# Side-chain substitutions in a minibinder against a Pandoraea chaperone

The target was a type III secretion system chaperone from Pandoraea.

Target sequence: MNYTYVQEIVAACCRHASPQHLFSDDNVAELPVDDGSTLAFEITDDALLVMRIFANSQSDGAELLALLEIANASHGWYLGISPGFSDHDQRPMLFVRLDDSEIDFASVQCAIDTLNEAYRRWQHRVAMRDANSSDI

Starting minibinder: MSESELERAQAEAVQRVIELFRETYRFWRSPESPEEIREAKERFDKALDEAYDMLRSILREKKRARRQ

In silico complex, binder last:
């Protein structure tokens, strides 16, 4: 893993001037989003994890069901999305894993855009739950 | 099922889903080999489908119980 290279790519995708200030000593970067979610990046020995950490600190069954639906629908997308849970934040998340060999500007930008679309779809499904008492 | 039984079932299902999410993140953060990655993806996809079906069933039953 070339940590400096990956940090520079992520900083460029996020239009951040200082890659070394963006990432912690543990190779984690977190960027708050206007909707209360967090866009996060974690560099491991062999991968970059791109994560969208949800705003809600507690999830009810309907919110988790919507998240499972979004993760399942993503199987047909170019980048598959996995559901996860951030123990540090105690919040659910969606994430994409980019293997070391896959990491470049285009792939990181695609991961960010994919997670943004997935989060918007999740928000929509959750917003609709109260309007109709639908089967979800 | 009674209303209290459905509330307990939902709480247990929610906790199972959250724990599956933790397991998924922990694995993908540190997979051991490329062969394990493919096998784990199939296992997690199946586990997620089962979790979806379980949670959906509980929420549908709660909705029925409220309508009387």
């Amino acid at each position: 893993m070339n940590y400096t290279y990956v940090q520079e790519i992520v900083a460029a995708c996020c239009r951040h001037a200082s890659p070394q200030h963006l990432f912690s000593d543990d190779n984690v970067a977190e960027l708050p989003v206007d909707d209360g979610s967090t866009l996060a990046f974690e560099i491991t020995d062999d991968a970059l994890l791109v994560m969208r950490i949800f705003a809600n600190s507690q999830s009810d069954g309907a919110e988790l069901l919507a998240l499972l639906e979004i993760a399942n629908a993503s199987h047909g997308w170019y980048l598959g999305i996995s559901p996860g849970f951030s123990d540090h934040d105690q919040r659910p998340m969606l994430f994409v894993r980019l293997d070391d060999s896959e990491i470049d500007f285009a792939s990181v930008q695609c991961a960010i855009d994919t997670l943004n679309e997935a989060y918007r779809r999740w928000q929509h499904r959750v917003a609709m739950r109260d309007a109709n008492s639908s089967d979800i | 099922m009674s209303e209290s039984e459905l509330e307990r079932a939902q709480a247990e299902a929610v906790q199972r889903v959250i724990e599956l999410f933790r397991e998924t993140y922990r694995f993908w953060r540190s997979p051991e080999s490329p062969e394990e990655i493919r096998e784990a993806k199939e296992r997690f996809d199946k586990a997620l489908d089962e979790a979806y079906d379980m949670l959906r069933s509980i929420l549908r039953e709660k909705k029925r119980a409220r309508r009387q």

All structures and binding effects described here were computed, and only experiments could confirm them.

## Helix 2 and the target's helical face

The first step, A51G, L55F and K63I in the binder's second helix, was predicted to destabilize the complex. F55 reached target L68 in place of L65, while I63 lost the lysine's hydrogen bond to the backbone of target S134. Binder Y52 also lost its bond to target E69. Glycine may additionally have weakened the helix, and the starting design remained the parent sequence.

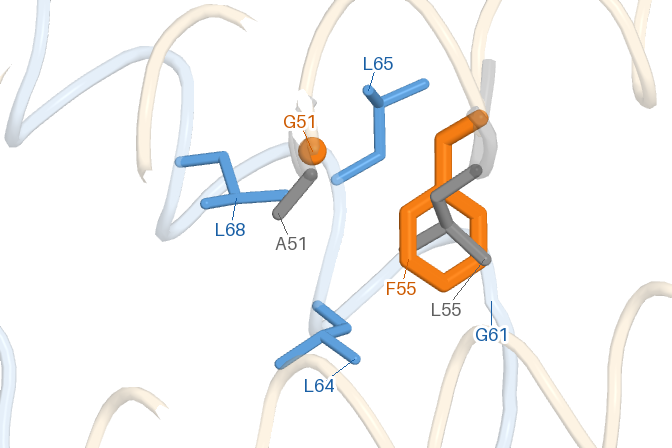
L55F and A51G near target G61, L64, L65 and L68, with old side chains gray, new ones orange and target residues blue. These views use one predicted model apiece and draw its polar contacts as dashes; a bond that most other predictions lack is treated as absent in the text.

With A13L, L48N and D49L, predicted affinity rose. N48 kept the leucine's packing on target L68 and P83 and added a backbone-mediated hydrogen bond to target N72. L49 settled against N72, which the aspartate had only grazed, and binder F21 gained a backbone bond to target F85. L13 made no lasting contact. The closer fit around N72 may explain the gain, and all three substitutions entered the parent sequence.

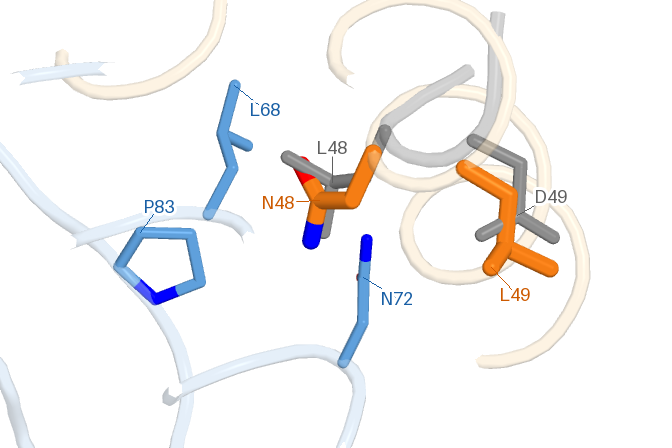
L48N and D49L with target L68, N72 and P83.

## Helix 1 and the target's strands

R16E, F21L and R29S, all in helix 1, made binding less likely by the model and were dropped. L21 still lay on target P83, G84 and F85 but lost L67, L68 and the backbone bond. Serine could not replace the arginine's salt bridge to target E42. Position 16 made no steady contact in either form.

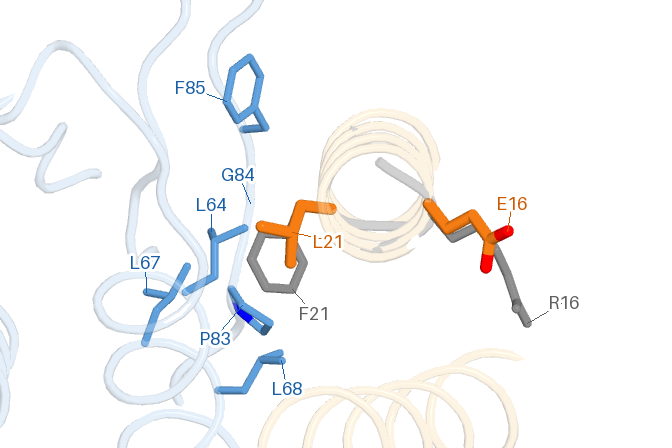
F21L and R16E with target L64, L67, L68 and P83 to F85.

The next step combined V14W, F21A and T24Q, and predicted affinity fell sharply. A21 retained only target G84 and F85, and Q24 exchanged packing on target F95 for a hydrogen bond to S82. W14 added a contact with target D60, but this apparently did not offset the lost nonpolar packing.

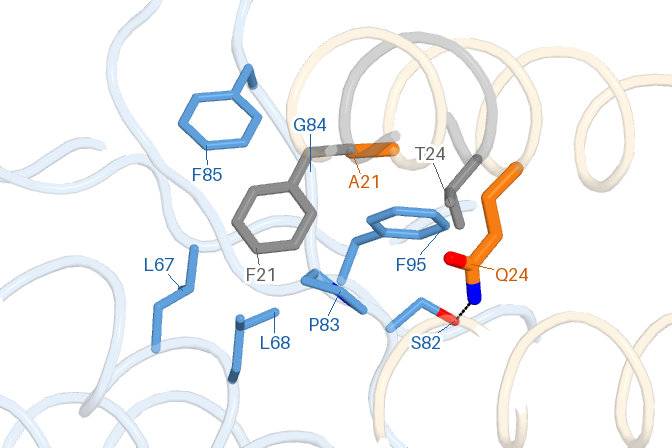
F21A and T24Q with target L67, L68, S82 to F85 and F95.

R29Y, L49I and R66L were predicted to be harmless, though they were not retained. Y29 gave up the salt bridge but spread its ring over target E42, T44 and L49, suggesting that packing could substitute for charge there. Binder I49 only brushed target N72 and H75, and position 66 stayed clear of the target.

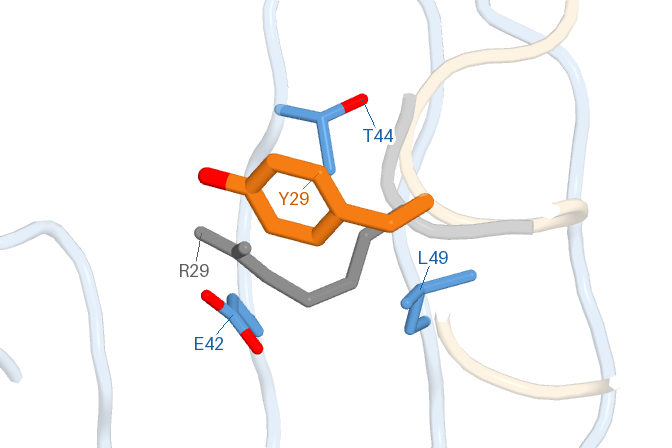
R29Y with target E42, T44 and L49.

The model judged F21G, Y25F and L49A harmful. Without its hydroxyl, F25 lost the hydrogen bond to target E42, although it gained packing on target M51 and F95. G21 and A49 barely reached the surfaces their larger predecessors had covered. The parent sequence was kept.

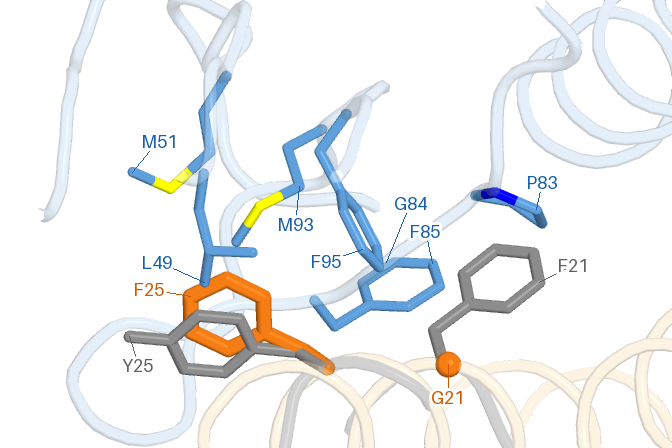
Y25F and F21G with target L49, M51, P83 to F85, M93 and F95.

F21I, R22W and the loop substitution P31Y were predicted to destabilize the complex severely. The model could not place the binder with confidence, so no new contacts could be interpreted. Tryptophan could not, in any case, have reproduced the salt bridge from binder R22 to target D87.

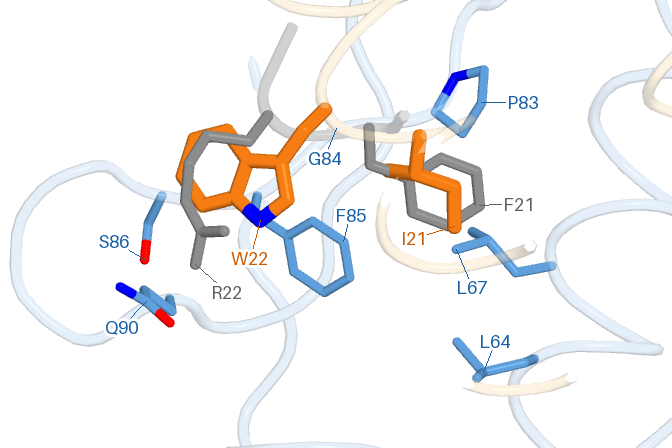
F21I and R22W with target L64, L67, P83 to S86 and Q90.

After V17L, F21Y and R60I, the design was much less likely to bind, by the model. Y21 preserved the backbone bond but lost target L68, while L17 moved from target L64 onto L68. I60 lost a faint contact with target I136, and binder L55 and R56 each lost some packing. The new hydroxyl may have suited its nonpolar surroundings poorly, but the contacts did not clearly explain so large a drop.

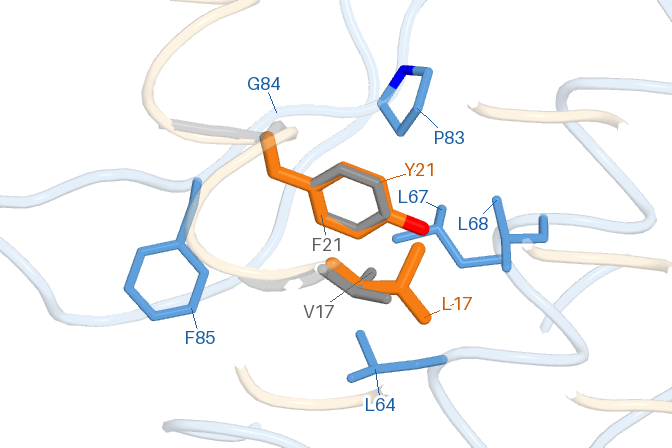
F21Y and V17L with target L64, L67, L68 and P83 to F85.

## The two helices around target P83

Predicted affinity fell with R22K, N48R and L59F. Much was preserved: K22 still paired with target D87, R48 hydrogen-bonded to target N72, and F59 added packing on target G61. However, binder F21 lost its backbone bond and binder D45 its contacts with target H75, so the bulkier residues may have shifted the helices.

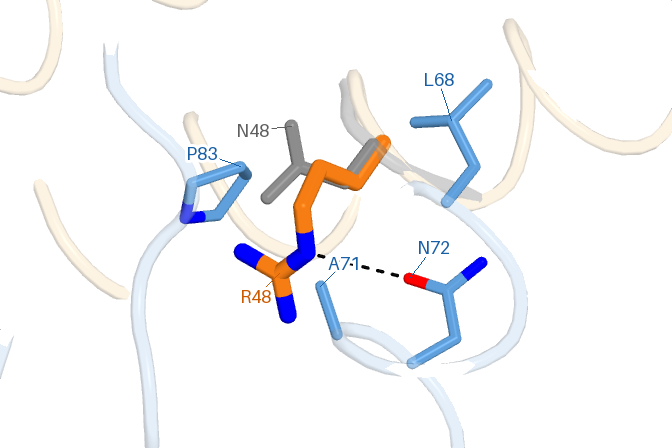
N48R with target L68, A71, N72 and P83.

F21L and R29S, now joined by R56K, were predicted to be very harmful. As before, the backbone bond at position 21 and the salt bridge to target E42 disappeared. K56 rested on target L65 just as the arginine had, leaving it unclear why this step fared worse than the version with R16E.

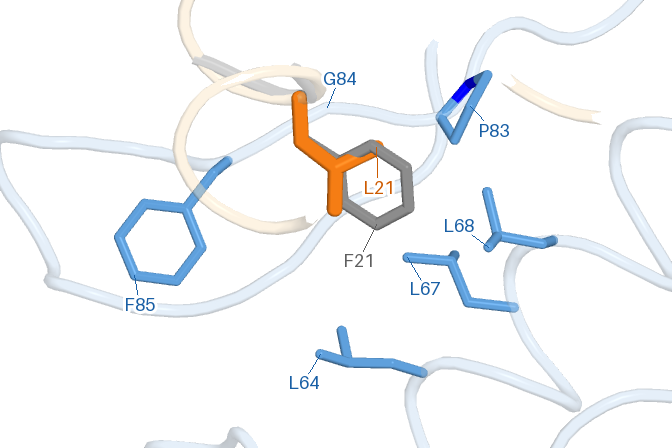
F21L with target L64, L67, L68 and P83 to F85.

The combination of F21V, R22Y and D45H lowered predicted affinity steeply. V21 lost target L67, L68 and the backbone bond, and H45 packed on target N72 and H75 without the aspartate's hydrogen bond. Neither Y22 nor binder R26 formed a salt bridge to target D87, which probably left that acid poorly compensated.

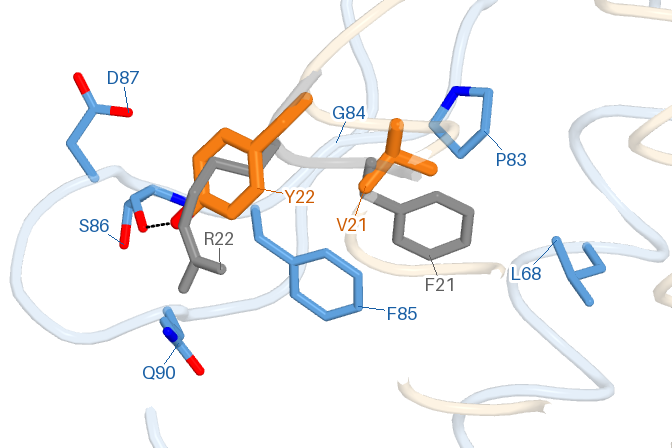
F21V and R22Y with target L68, P83 to D87 and Q90.

T24S, N48S and L49M were expected to destabilize the complex. S24 traded packing on target F95 for a hydrogen bond to the backbone of target P83. Both S48 and M49 only skimmed target N72, loosening the fit gained in the second step.

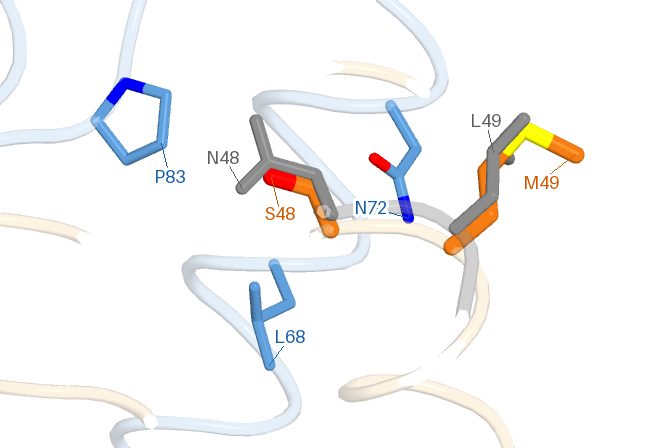
N48S and L49M with target L68, N72 and P83.

## The loop and its flanking helices

A step comprising T24N, P31V and L55M left the design less likely to bind, by the model. In the loop, V31 gained packing and a backbone-mediated bond with target R97. Against this, N24 left target F95 for the P83 backbone, and M55 lost target L64. Once again, new hydrogen bonds did not seem to repay lost nonpolar contact.

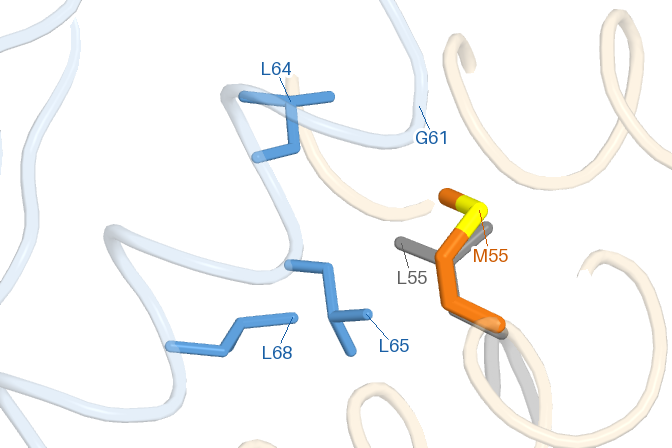
L55M with target G61, L64, L65 and L68.

F21L, T24S and A47L left predicted affinity essentially unchanged, and the parent sequence stood. This time L21 kept the backbone bond to target F85, despite losing L67 and L68. S24 touched target P83 and F95 only lightly, and L47 made no steady contact. Neither the ring at 21 nor firm packing at 24 therefore appeared indispensable.

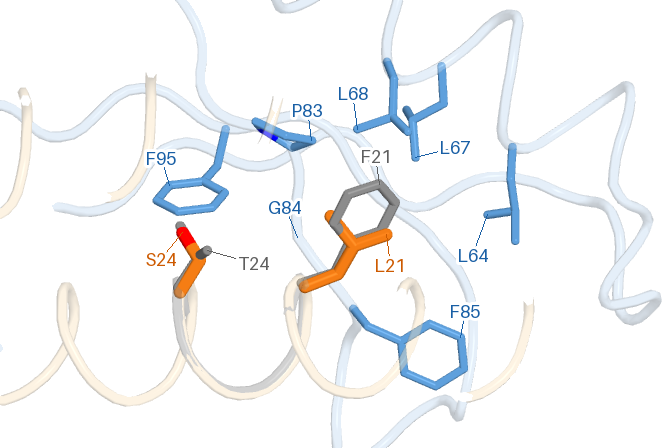
F21L and T24S with target L64, L67, L68, P83 to F85 and F95.

Together, F21L, E32H and I37R were predicted to stabilize the complex. L21 again held the backbone bond. In helix 2, R37 formed a salt bridge with target D46 and packed on target R97 despite their like charges, reaching where isoleucine had hardly touched. In the loop, H32 replaced an acid and grazed D46. Better charge matching was a plausible cause, although no substitution was tested alone. This design became the parent sequence.

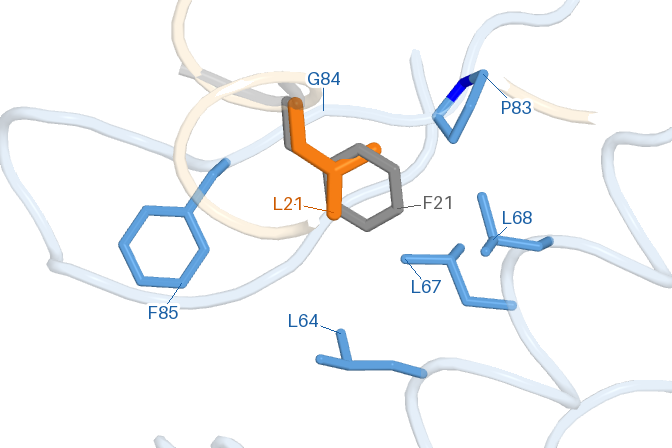
F21L with target L64, L67, L68 and P83 to F85.

## Helix 1 along target P83 to D87

V14D, L21T and R29H caused a large fall in predicted affinity. D14 set a charge against the nonpolar target L64, and T21 lost both packing and backbone bonding with target F85. H29 reduced the salt bridge with target E42 to a hydrogen bond, while binder W28 lost its bond to target R97.

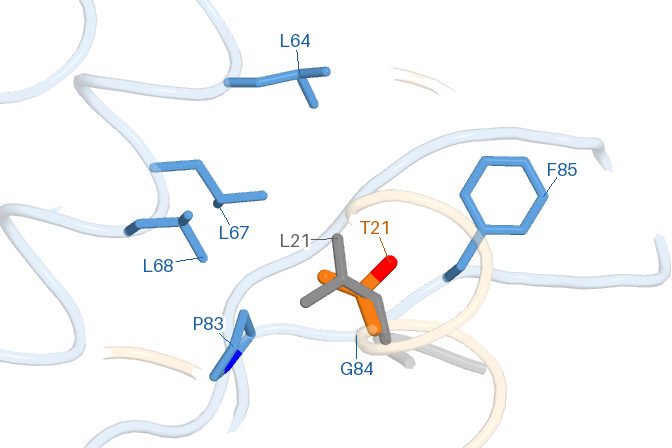
L21T with target L64, L67, L68 and P83 to F85.

The model found L21I, R22P and L49I strongly destabilizing. I21 packed like leucine but lacked the backbone bond. P22 lost the arginine's links to target D87 and Q90, and proline probably strained the helix as well. Binder R26 also released D87, and I49 shifted from target N72 to H75.

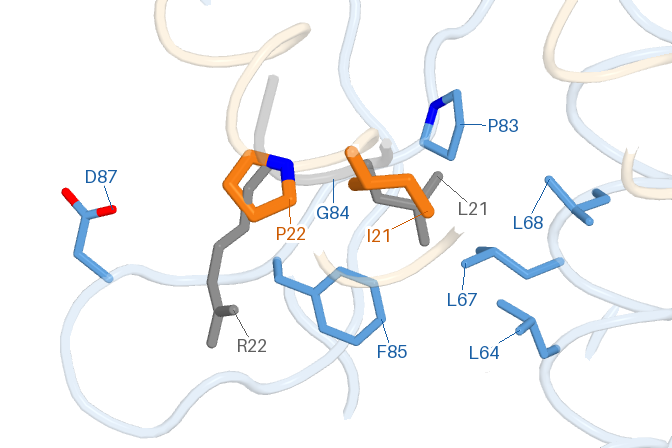
L21I and R22P with target L64, L67, L68, P83 to F85 and D87.

V17Q, L21V and N48S were predicted to be markedly harmful. Q17 pressed a polar amide against target L64 and L68, while S48 gave up packing on L68 for a hydrogen bond to target N72. V21, like threonine and isoleucine, lacked the backbone bond, suggesting that branching next to the backbone hindered a close approach to target F85.

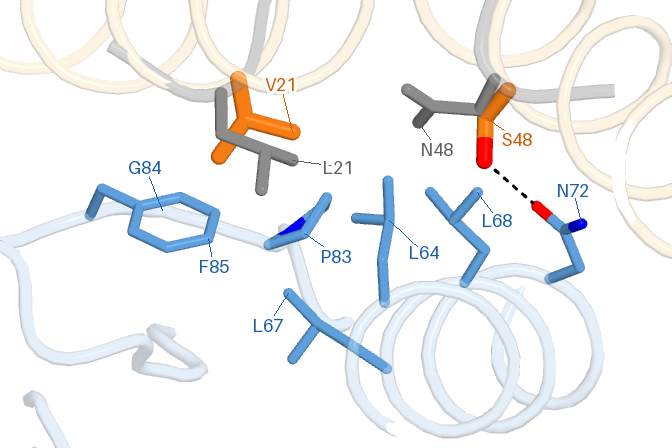
L21V and N48S with target L64, L67, L68, N72 and P83 to F85.

With L21G, Y25R and K63D, the design was about as likely to bind as the parent sequence, by the model, and did not replace it. G21 lost most of its contact, and D63 lost the bonds to the backbone of target S133 and S134. R25, however, formed salt bridges with both target E42 and D87 while packing on M93 and F95, which may have offset those losses.

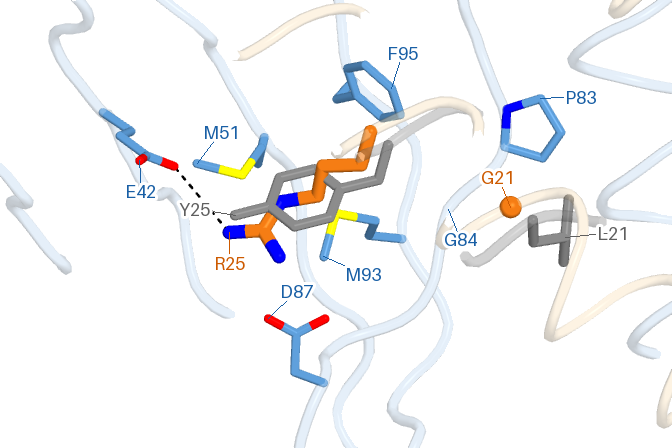
Y25R and L21G with target E42, M51, P83, G84, D87, M93 and F95.

## What the target asks of a binder

The best design carried A13L, F21L, E32H, I37R, L48N and D49L. It had a confidently modelled interface and higher predicted affinity than the starting design.

Final sequence: MSESELERAQAELVQRVIELLRETYRFWRSPHSPEERREAKERFDKANLEAYDMLRSILREKKRARRQ

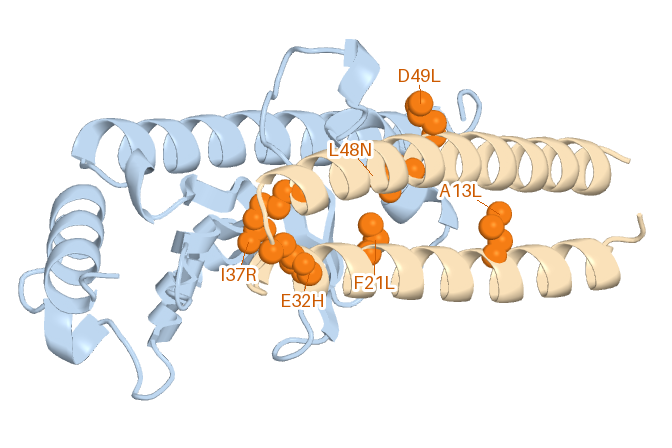
The final complex, with the target pale blue, the binder pale orange and side chains that differ from the start as orange spheres.

The predictions favored nonpolar packing bordered by matched charges, although grouped substitutions made each individual preference an inference. In helix 1, leucine or phenylalanine suited position 21, lying on target P83 to F85 with a backbone bond to F85. Binder V14 covered target L64, I18 met target F85, and T24 and W28 covered target F95. In helix 2, binder Y52, L55 and L59 covered the helical face around target L65, while N48 and L49 fitted against target L68 and N72.

The target's acids favored basic or hydrogen-bonding partners: arginines at binder positions 22 and 26 for D87, tyrosine or possibly arginine at 25 and arginine at 29 for E42, and arginine at 37 for D46. Tyrosine also appeared tolerable at 29.

The predictions argued against valine, isoleucine or threonine at 21, uncharged residues at 22, and serine at 29 or 48. They also discouraged polar groups against target L64 and trading nonpolar packing for an isolated hydrogen bond.